The target is the HNH endonuclease signature motif containing protein from Lactiplantibacillus.

Target sequence: MRMKVCRMSGCNELVSYEQENPFCAKHASCYKPRPYQHYNKWERKQLSKDYNHNYRDKEANAFYHSVAWRKLSRVAKERAYMTCECCGHTALGKGKLVVDHITPRRIDKRKQLDSNNLWVLCYSCHYWKGQLEQDIYEDGDENFISNLDVATQWNKESCREWILAHKH

Starting nanobody binder, numbered sequentially rather than by an antibody scheme: EVQLVESGGGLVQPGGSLRLSCTTSTSISRLLSMGWYRQAPGKQRELVASIIAFSTKNYADSMKGRFTISRDNARNTVFLEMNNLTTEDTAVYYCNALLGRRSSGGKSYWGQGTQVTVSS

In silico complex, binder last:
């Protein structure tokens, strides 16, 4: 029979591994057995959110591996002469560029293959574009009001101005 | 908490001009945007003009050529110069400021409004 020490801190009394109550006879009243688990409404809501998140990740992966996107992305980098369209950094050597959406796909998928909605960014400017997108489009407060009006007013130049002001 | 104070409204004849001011309690360099909206009786609030980031200006189509938005960073003030006013420009004009999610959880702030009345 395998034995373990009582769960009470500082107690050295031995109890059986097979015993449901992990406390010795002296500390047995400290045991609060866990009731049978049912997923409550909140837990079921969280599981649904996780499923929807995984679906969006698969859809996005399919888009970025599509032939249409790869062709547009290659053309965009060529037309930008391998230069970041935000800060002007030329990708020489280890530098890498990303083709990004000025208006994100999650905001307007109708523009996801629109060449006028693409720009070429270095990794640093791409990071700051992501931060800007959180400021423009993502709202942790459900009472946030006029985001839609502001969101429709952002363009390549206003994004560039913001990124350059915050990158440095 | 950002406070916005509008001024410069009033009564003006058709063809006249007004200059609205909006002063903020925080540096306007820290805002995503500032702008002017208006609401006529019985109508929804509509955008008039905005400054996005630092220098990108937007105007509603009906205001282009007549209205000019500008800013004075030293005074934390945004202006709306309104020219060639018509009776259809009669409304309460509201200043709006938007802070980013990292600054205020993405909150938008409004002034109390200033009345502009265009009549003979």
């Amino acid at each position: 029979m395998r034995m373990k020490v009582c769960r009470m801190s500082g107690c050295n009394e031995l109890v059986s591994y097979e015993q449901e109550n992990p406390f010795c006879a002296k500390h047995a009243s400290c045991y609060k057995p866990r009731p049978y688990q049912h997923y409550n409404k909140w837990e079921r809501k969280q599981l649904s959110k996780d499923y929807n998140h995984n679906y969006r990740d698969k859809e996005a992966n399919a888009f970025y591996h599509s032939v249409a996107w790869r062709k547009l992305s290659r053309v965009a980098k060529e037309r930008a002469y391998m230069t970041c369209e935000c800060c002007g950094h030329t990708a020489l050597g280890k530098g890498k560029l990303v083709v990004d959406h000025i208006t994100p796909r999650r905001i307007d998928k109708r523009k996801q293959l629109d060449s006028n909605n693409l720009w070429v960014l270095c990794y640093s400017c791409h990071y700051w574009k992501g931060q800007l997108e959180q400021d423009i489009y993502e709202d942790g407060d459900e009472n946030f009001i006029s985001n839609l009006d502001v969101a429709t007013q952002w363009n390549k130049e206003s994004c560039r101005e913001w990124i350059l002001a915050h990158k440095h | 908490e950002v406070q916005l104070v509008e001024s410069g409204g009033g009564l003006v004849q058709p063809g006249g001009s007004l200059r609205l001011s909006c002063t903020t309690s925080t540096s306007i360099s820290r805002l995503l945007s500032m702008g002017w909206y208006r609401q006529a009786p019985g109508k929804q609030r509509e955008l008039v003009a905005s400054i996005i980031a630092f220098s990108t200006k937007n105007y509603a189509d009906s205001m282009k050529g007549r209205f000019t938005i500008s800013r004075d960073n030293a005074r934390n003030t945004v202006f709306l110069e309104m020219n060639n006013l018509t009776t259809e420009d009669t409304a309460v004009y509201y200043c709006n400021a938007l802070l980013g999610r990292r600054s205020s959880g993405g909150k938008s702030y409004w002034g109390q409004g200033t009345q502009v009345t265009v009549s003979s």

Every structure and binding outcome here is a computed prediction, not a measurement.

Problem: How does the starting binder fare with L32Y in CDR1 and R102D in CDR3?

Solution: Predicted binding is reduced, and the starting design remains the incumbent. Binder L32 lies against target D135 and W154, while R102 forms a salt bridge with D135. The variant cannot be placed reliably. A crowded tyrosine or repulsion between aspartates could be responsible, but the round does not separate them.

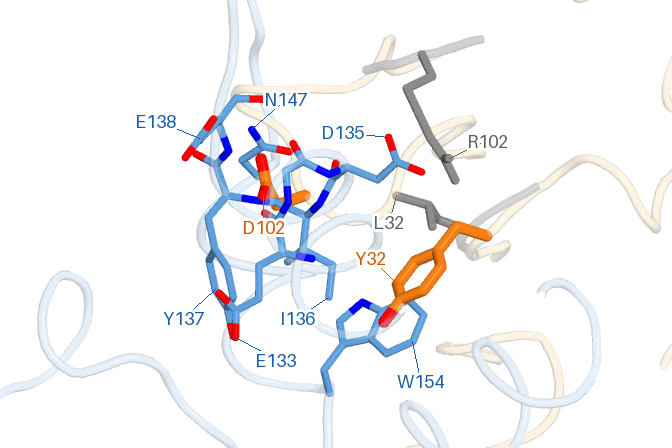
L32Y and R102D overlaid on the earlier pose near target D135 and W154, with old side chains gray, new ones orange and target residues blue. Throughout, dashed lines are the polar contacts of just the one model drawn; the text goes by what most predictions agree on, which may be fewer bonds.

Problem: What follows from I52K in CDR2 together with S108I in CDR3?

Solution: The pair scores below the incumbent and is dropped. Binder I52 rests against target Q153, W154 and S158, and S108 hydrogen bonds to target S146. No dependable pose emerges. Lysine may put a charge where a hydrophobic group fits, and isoleucine lacks serine's hydroxyl.

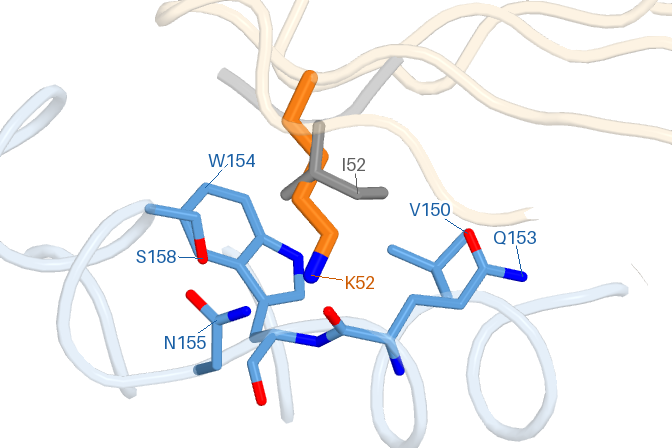
I52K overlaid on the earlier pose near target Q153, W154 and S158.

Problem: What about two aromatic replacements, L32W and, in CDR2, N58Y?

Solution: They are predicted to be deleterious, so the incumbent stays. Binder L32 touches target D135 and W154, and N58 touches target Q153. The variant's placement is uncertain, perhaps because one or both rings need more room than these sites offer.

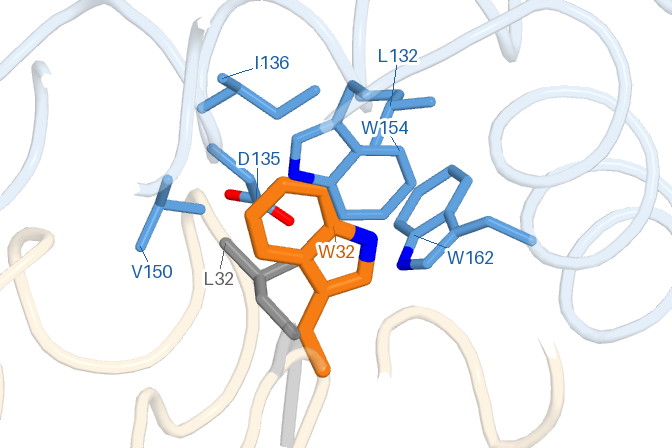
L32W overlaid on the earlier pose near target D135 and W154.

Problem: How does T56V in CDR2 do alongside S103G in CDR3?

Solution: Predicted binding is greatly improved, and this becomes the incumbent. Valine exchanges threonine's hydroxyl for a methyl, keeping contact with target S158 and adding E157. Binder S103 had no consistent partner, whereas the G103 backbone hydrogen bonds to target D135, possibly because glycine lets the loop bend. Binder L47 and N58 also gain interactions with target Q153, and A53 with target E161. Neither replacement can be credited alone.

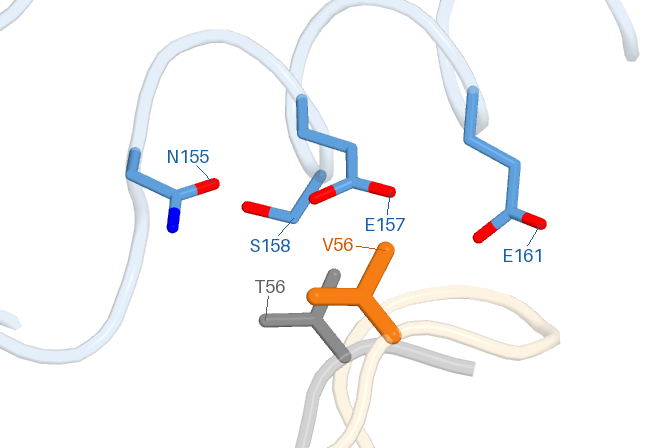
T56V beside target E157 and S158.

Problem: What happens with V56Y plus the CDR3 replacements G100R, G106K and S108W?

Solution: The set is predicted to be neutral and is not kept. In a shifted pose, binder Y56 adds a hydrogen bond to target N155, R100 forms a salt bridge with target D135, and W108 leaves target N147 for E142 and I145. However, K106 loses glycine's backbone bonds to target D135 and E138, and binder R102 and G103 lose theirs to D135. Gains and losses may cancel.

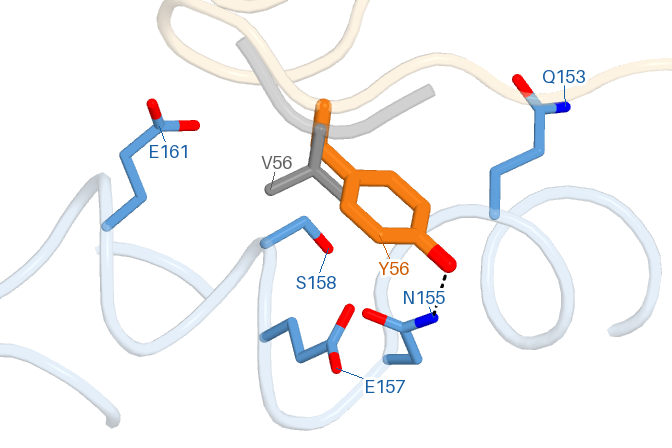
V56Y beside target N155, E157 and S158.

Problem: Where do V56N and G106H leave the design?

Solution: Predicted binding is essentially unchanged, and the incumbent holds. The pose moves, with binder N56 hydrogen bonding to the target Q153 backbone and still touching S158. Binder H106 only grazes target D141, giving up the backbone bonds to D135 and E138. Position 56 apparently can accommodate a polar side chain.

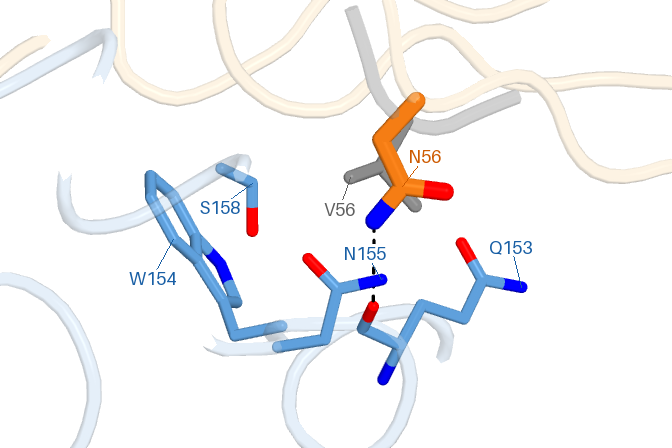
V56N near target Q153 and S158, with the old binder overlaid on the new pose.

Problem: What does L32K do on its own?

Solution: It scores far below the incumbent and is discarded. Binder L32 now nestles among target L132, D135, W154 and W162, and with lysine no convincing complex is predicted. Despite the nearby aspartate, this largely hydrophobic pocket probably makes a charge costly to bury.

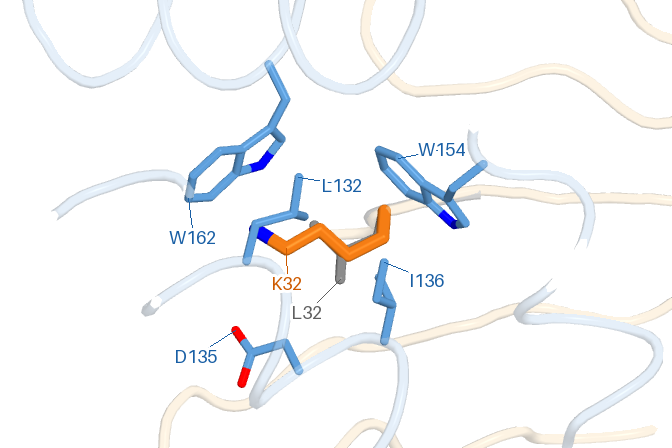
L32K overlaid on the earlier pose among target L132, D135, W154 and W162.

Problem: What is the effect of trimming CDR2 with S55A and V56A?

Solution: The pair is computed to be strongly unfavorable, leaving the incumbent in place. Binder S55 hydrogen bonds to target E161 through both backbone and side chain, while V56 covers target E157 and S158. The variant has no trustworthy pose. Losing the hydroxyl, valine's bulk or both may loosen the hold on this helix.

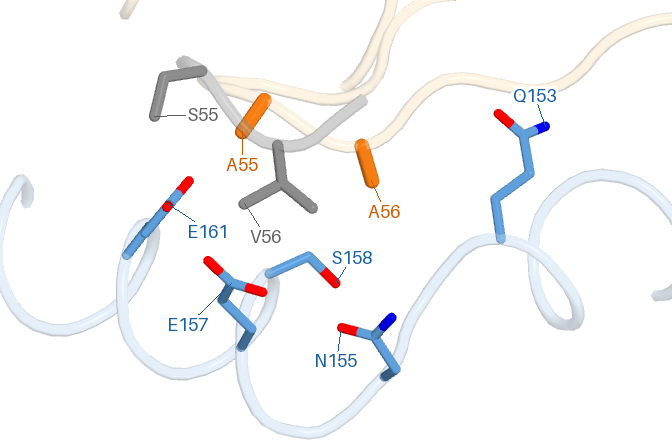
S55A and V56A near target E157, S158 and E161.

Problem: How do N96R and S108P, both in CDR3, compare with the incumbent?

Solution: They score below it and are set aside. Binder N96 only brushed target V150, whereas arginine forms a salt bridge with target D149 and hydrogen bonds to the S146 backbone. Binder P108 loses serine's contact with target N147. The pose shifts, pulling binder A53 off target E161 and W162, which may outweigh the new salt bridge.

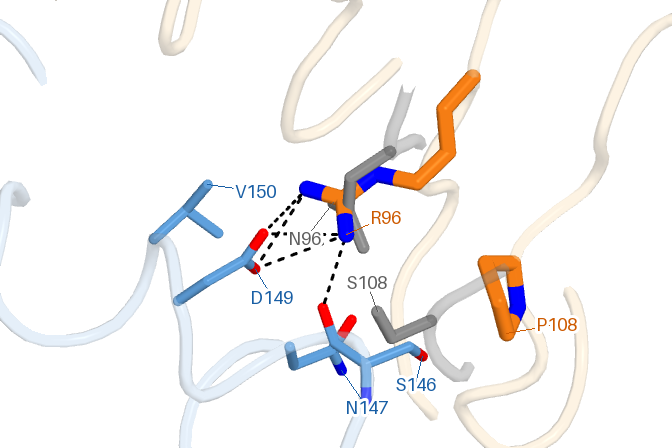
N96R and S108P near target S146, N147, D149 and V150.

Problem: What comes of combining L32W, A53S, L98V and G105A across the CDRs?

Solution: Predicted binding is sharply reduced, so none is carried forward. Binder L32 and A53 both contact target W154 and W162, L98 touches target I136, and the G105 backbone bonds to target D135. The variant finds no reliable placement. Tryptophan at 32 has appeared in a losing design before, but any of these replacements could contribute.

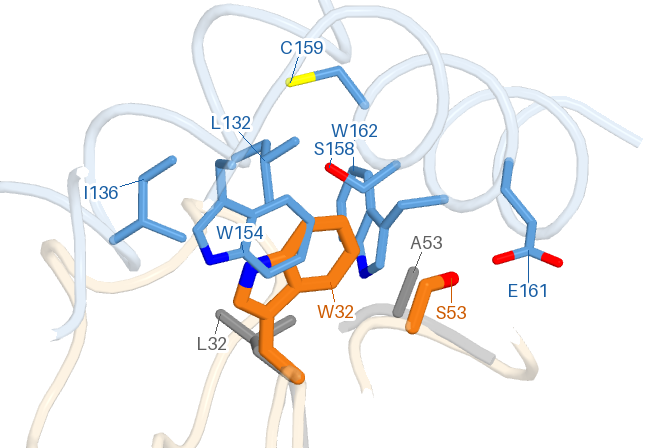
L32W and A53S overlaid on the earlier pose near target W154 and W162.

Problem: How does the binder respond to I52L with G103H?

Solution: The combination is predicted to be strongly deleterious, and the incumbent stands. Binder L52 keeps target Q153 and W154 but loses S158. Binder H103 merely skims target D135, without glycine's backbone bond. As the pose shifts, binder L32 also leaves target W162. Side-chain branching at 52, flexibility at 103 or both may matter.

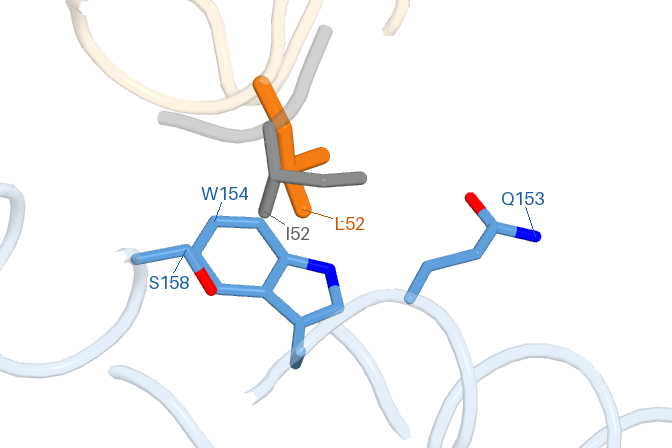
I52L beside target Q153, W154 and S158.

Problem: What does L98N in CDR3 do alone?

Solution: Predicted binding is about unchanged, and the replacement is not adopted. Binder residue 98 moves from target I136 to V150 in an altered pose, while binder G103 and G106 lose backbone bonds to target D135. The contacts do not explain why this costs so little.

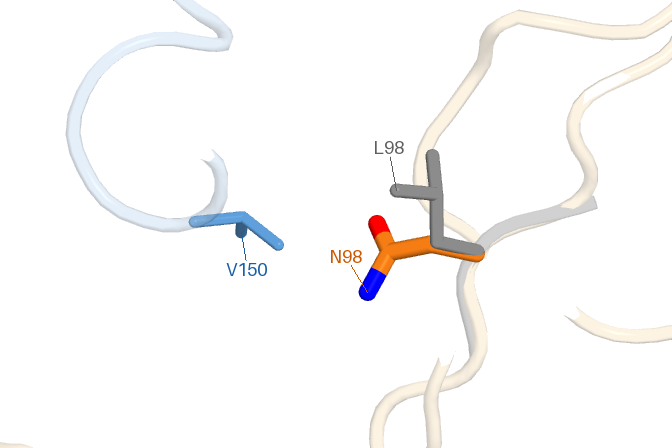
L98N near target V150, with the old binder overlaid on the new pose.

Problem: What results from A53R and F54I in CDR2, with G106M and S108D in CDR3?

Solution: The variant scores far below the incumbent and is dropped. Binder A53 fits against target W154, S158, E161 and W162, and F54 against E161 and A165. Binder G106 bonds to the backbone of target D135 and E138, and S108 touches N147. No credible pose remains. Arginine crowding alanine's niche is one plausible cause, though it is not tested alone.

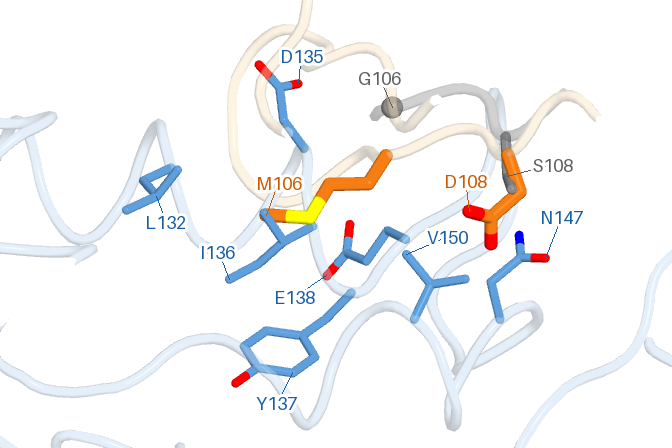
G106M and S108D overlaid on the earlier pose near target D135, E138 and N147.

Problem: What happens when R102G removes a CDR3 side chain?

Solution: It is predicted to be beneficial and becomes the incumbent. The starting design's salt bridge is already absent, so binder R102 holds target D135 only through its backbone, and glycine keeps that hydrogen bond. The contacts do not explain the gain, although a more flexible loop might curl around D135 more easily.

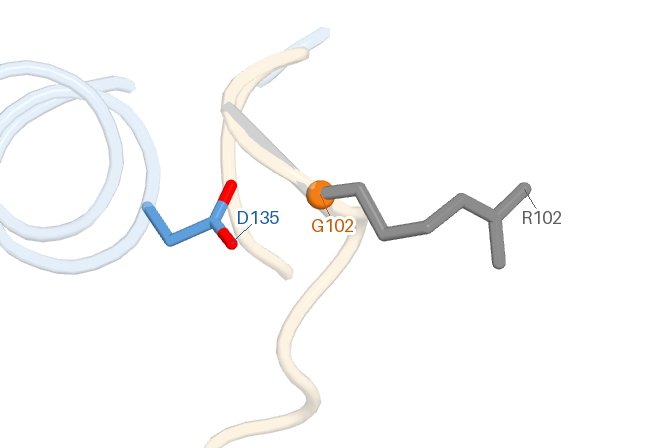
R102G beside target D135.

Problem: How do L32D and I52H fare together?

Solution: They are computed to be highly unfavorable, and the incumbent is retained. Binder L32 and I52 both lean on target W154, and the variant cannot be positioned with confidence. Polar groups probably suit this surface poorly, and an aspartate at 32 may also repel target D135.

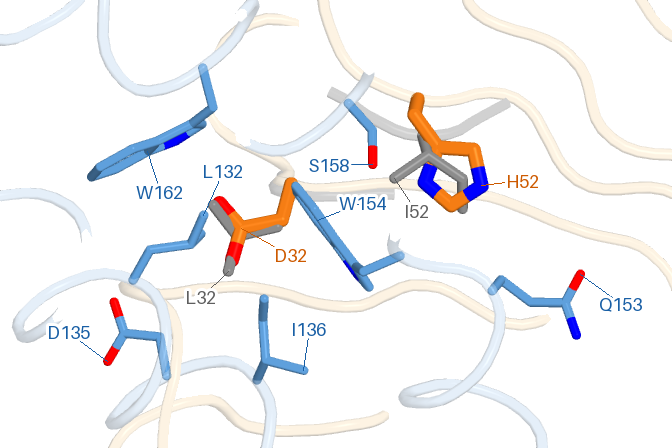
L32D and I52H overlaid on the earlier pose near target D135, Q153 and W154.

Problem: What is the effect of S29N in CDR1 with L98N, S104R and G106S in CDR3?

Solution: Predicted binding is improved, making this the incumbent. Binder residue 29, previously without a steady partner, gains a backbone hydrogen bond to target H166. Binder N98 hydrogen bonds to target N147, where leucine only grazed D135, I136 and W154. Binder R104 retains serine's backbone bond to target D135. Binder S106 gives up glycine's bonds to target E138 and G140, but its hydroxyl reaches the D135 backbone and its own backbone pairs with target I145. L98N was neutral alone in an earlier design, so the gain may depend on the combination.

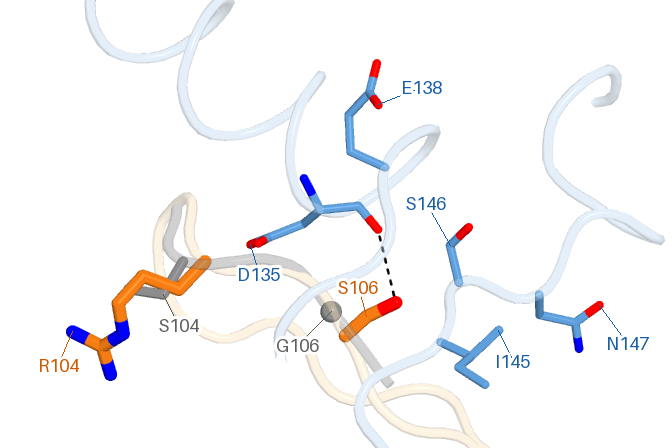
G106S and S104R near target D135, E138 and I145.

This incumbent is the best design overall and scores far above the start, with a confidently predicted interface. It carries S29N, T56V, L98N, R102G, S103G, S104R and G106S.

Final sequence: EVQLVESGGGLVQPGGSLRLSCTTSTSINRLLSMGWYRQAPGKQRELVASIIAFSVKNYADSMKGRFTISRDNARNTVFLEMNNLTTEDTAVYYCNANLGRGGRGSKSYWGQGTQVTVSS

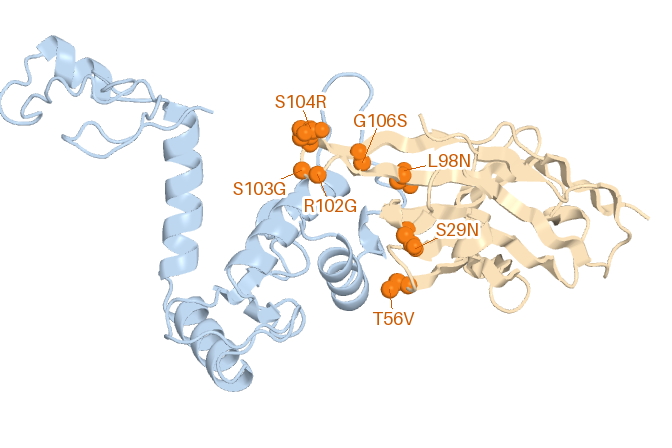
The final complex, with the target pale blue, the binder pale orange and side chains that differ from the start as orange spheres.

The predictions favor a binder that covers target W154 and W162 with compact nonpolar side chains: leucine at binder position 32, isoleucine at 52 and alanine at 53. Along the helix bearing target E161, they favor keeping binder F54 and the hydroxyl of S55. Valine serves at 56, where tyrosine and asparagine also appear tolerated.

Around target D135, the preferred arrangement is a flexible CDR3 offering backbone hydrogen bonds from binder positions 101 to 105, with glycines at 102 and 103 and serine at 106. Polar groups complete the modelled interface: binder S50 and N58 meet target Q153, and binder Y37, N96 and N98 meet target N147.

The predictions argue against charge at binder position 32 and, less firmly because those replacements came in combinations, against rings there, departures from isoleucine at 52, bulk at 53 or 103, and trimming 55 and 56 together. Neither round that adds a salt bridge improves predicted binding, so a close fit appears to matter more here than extra charge pairs.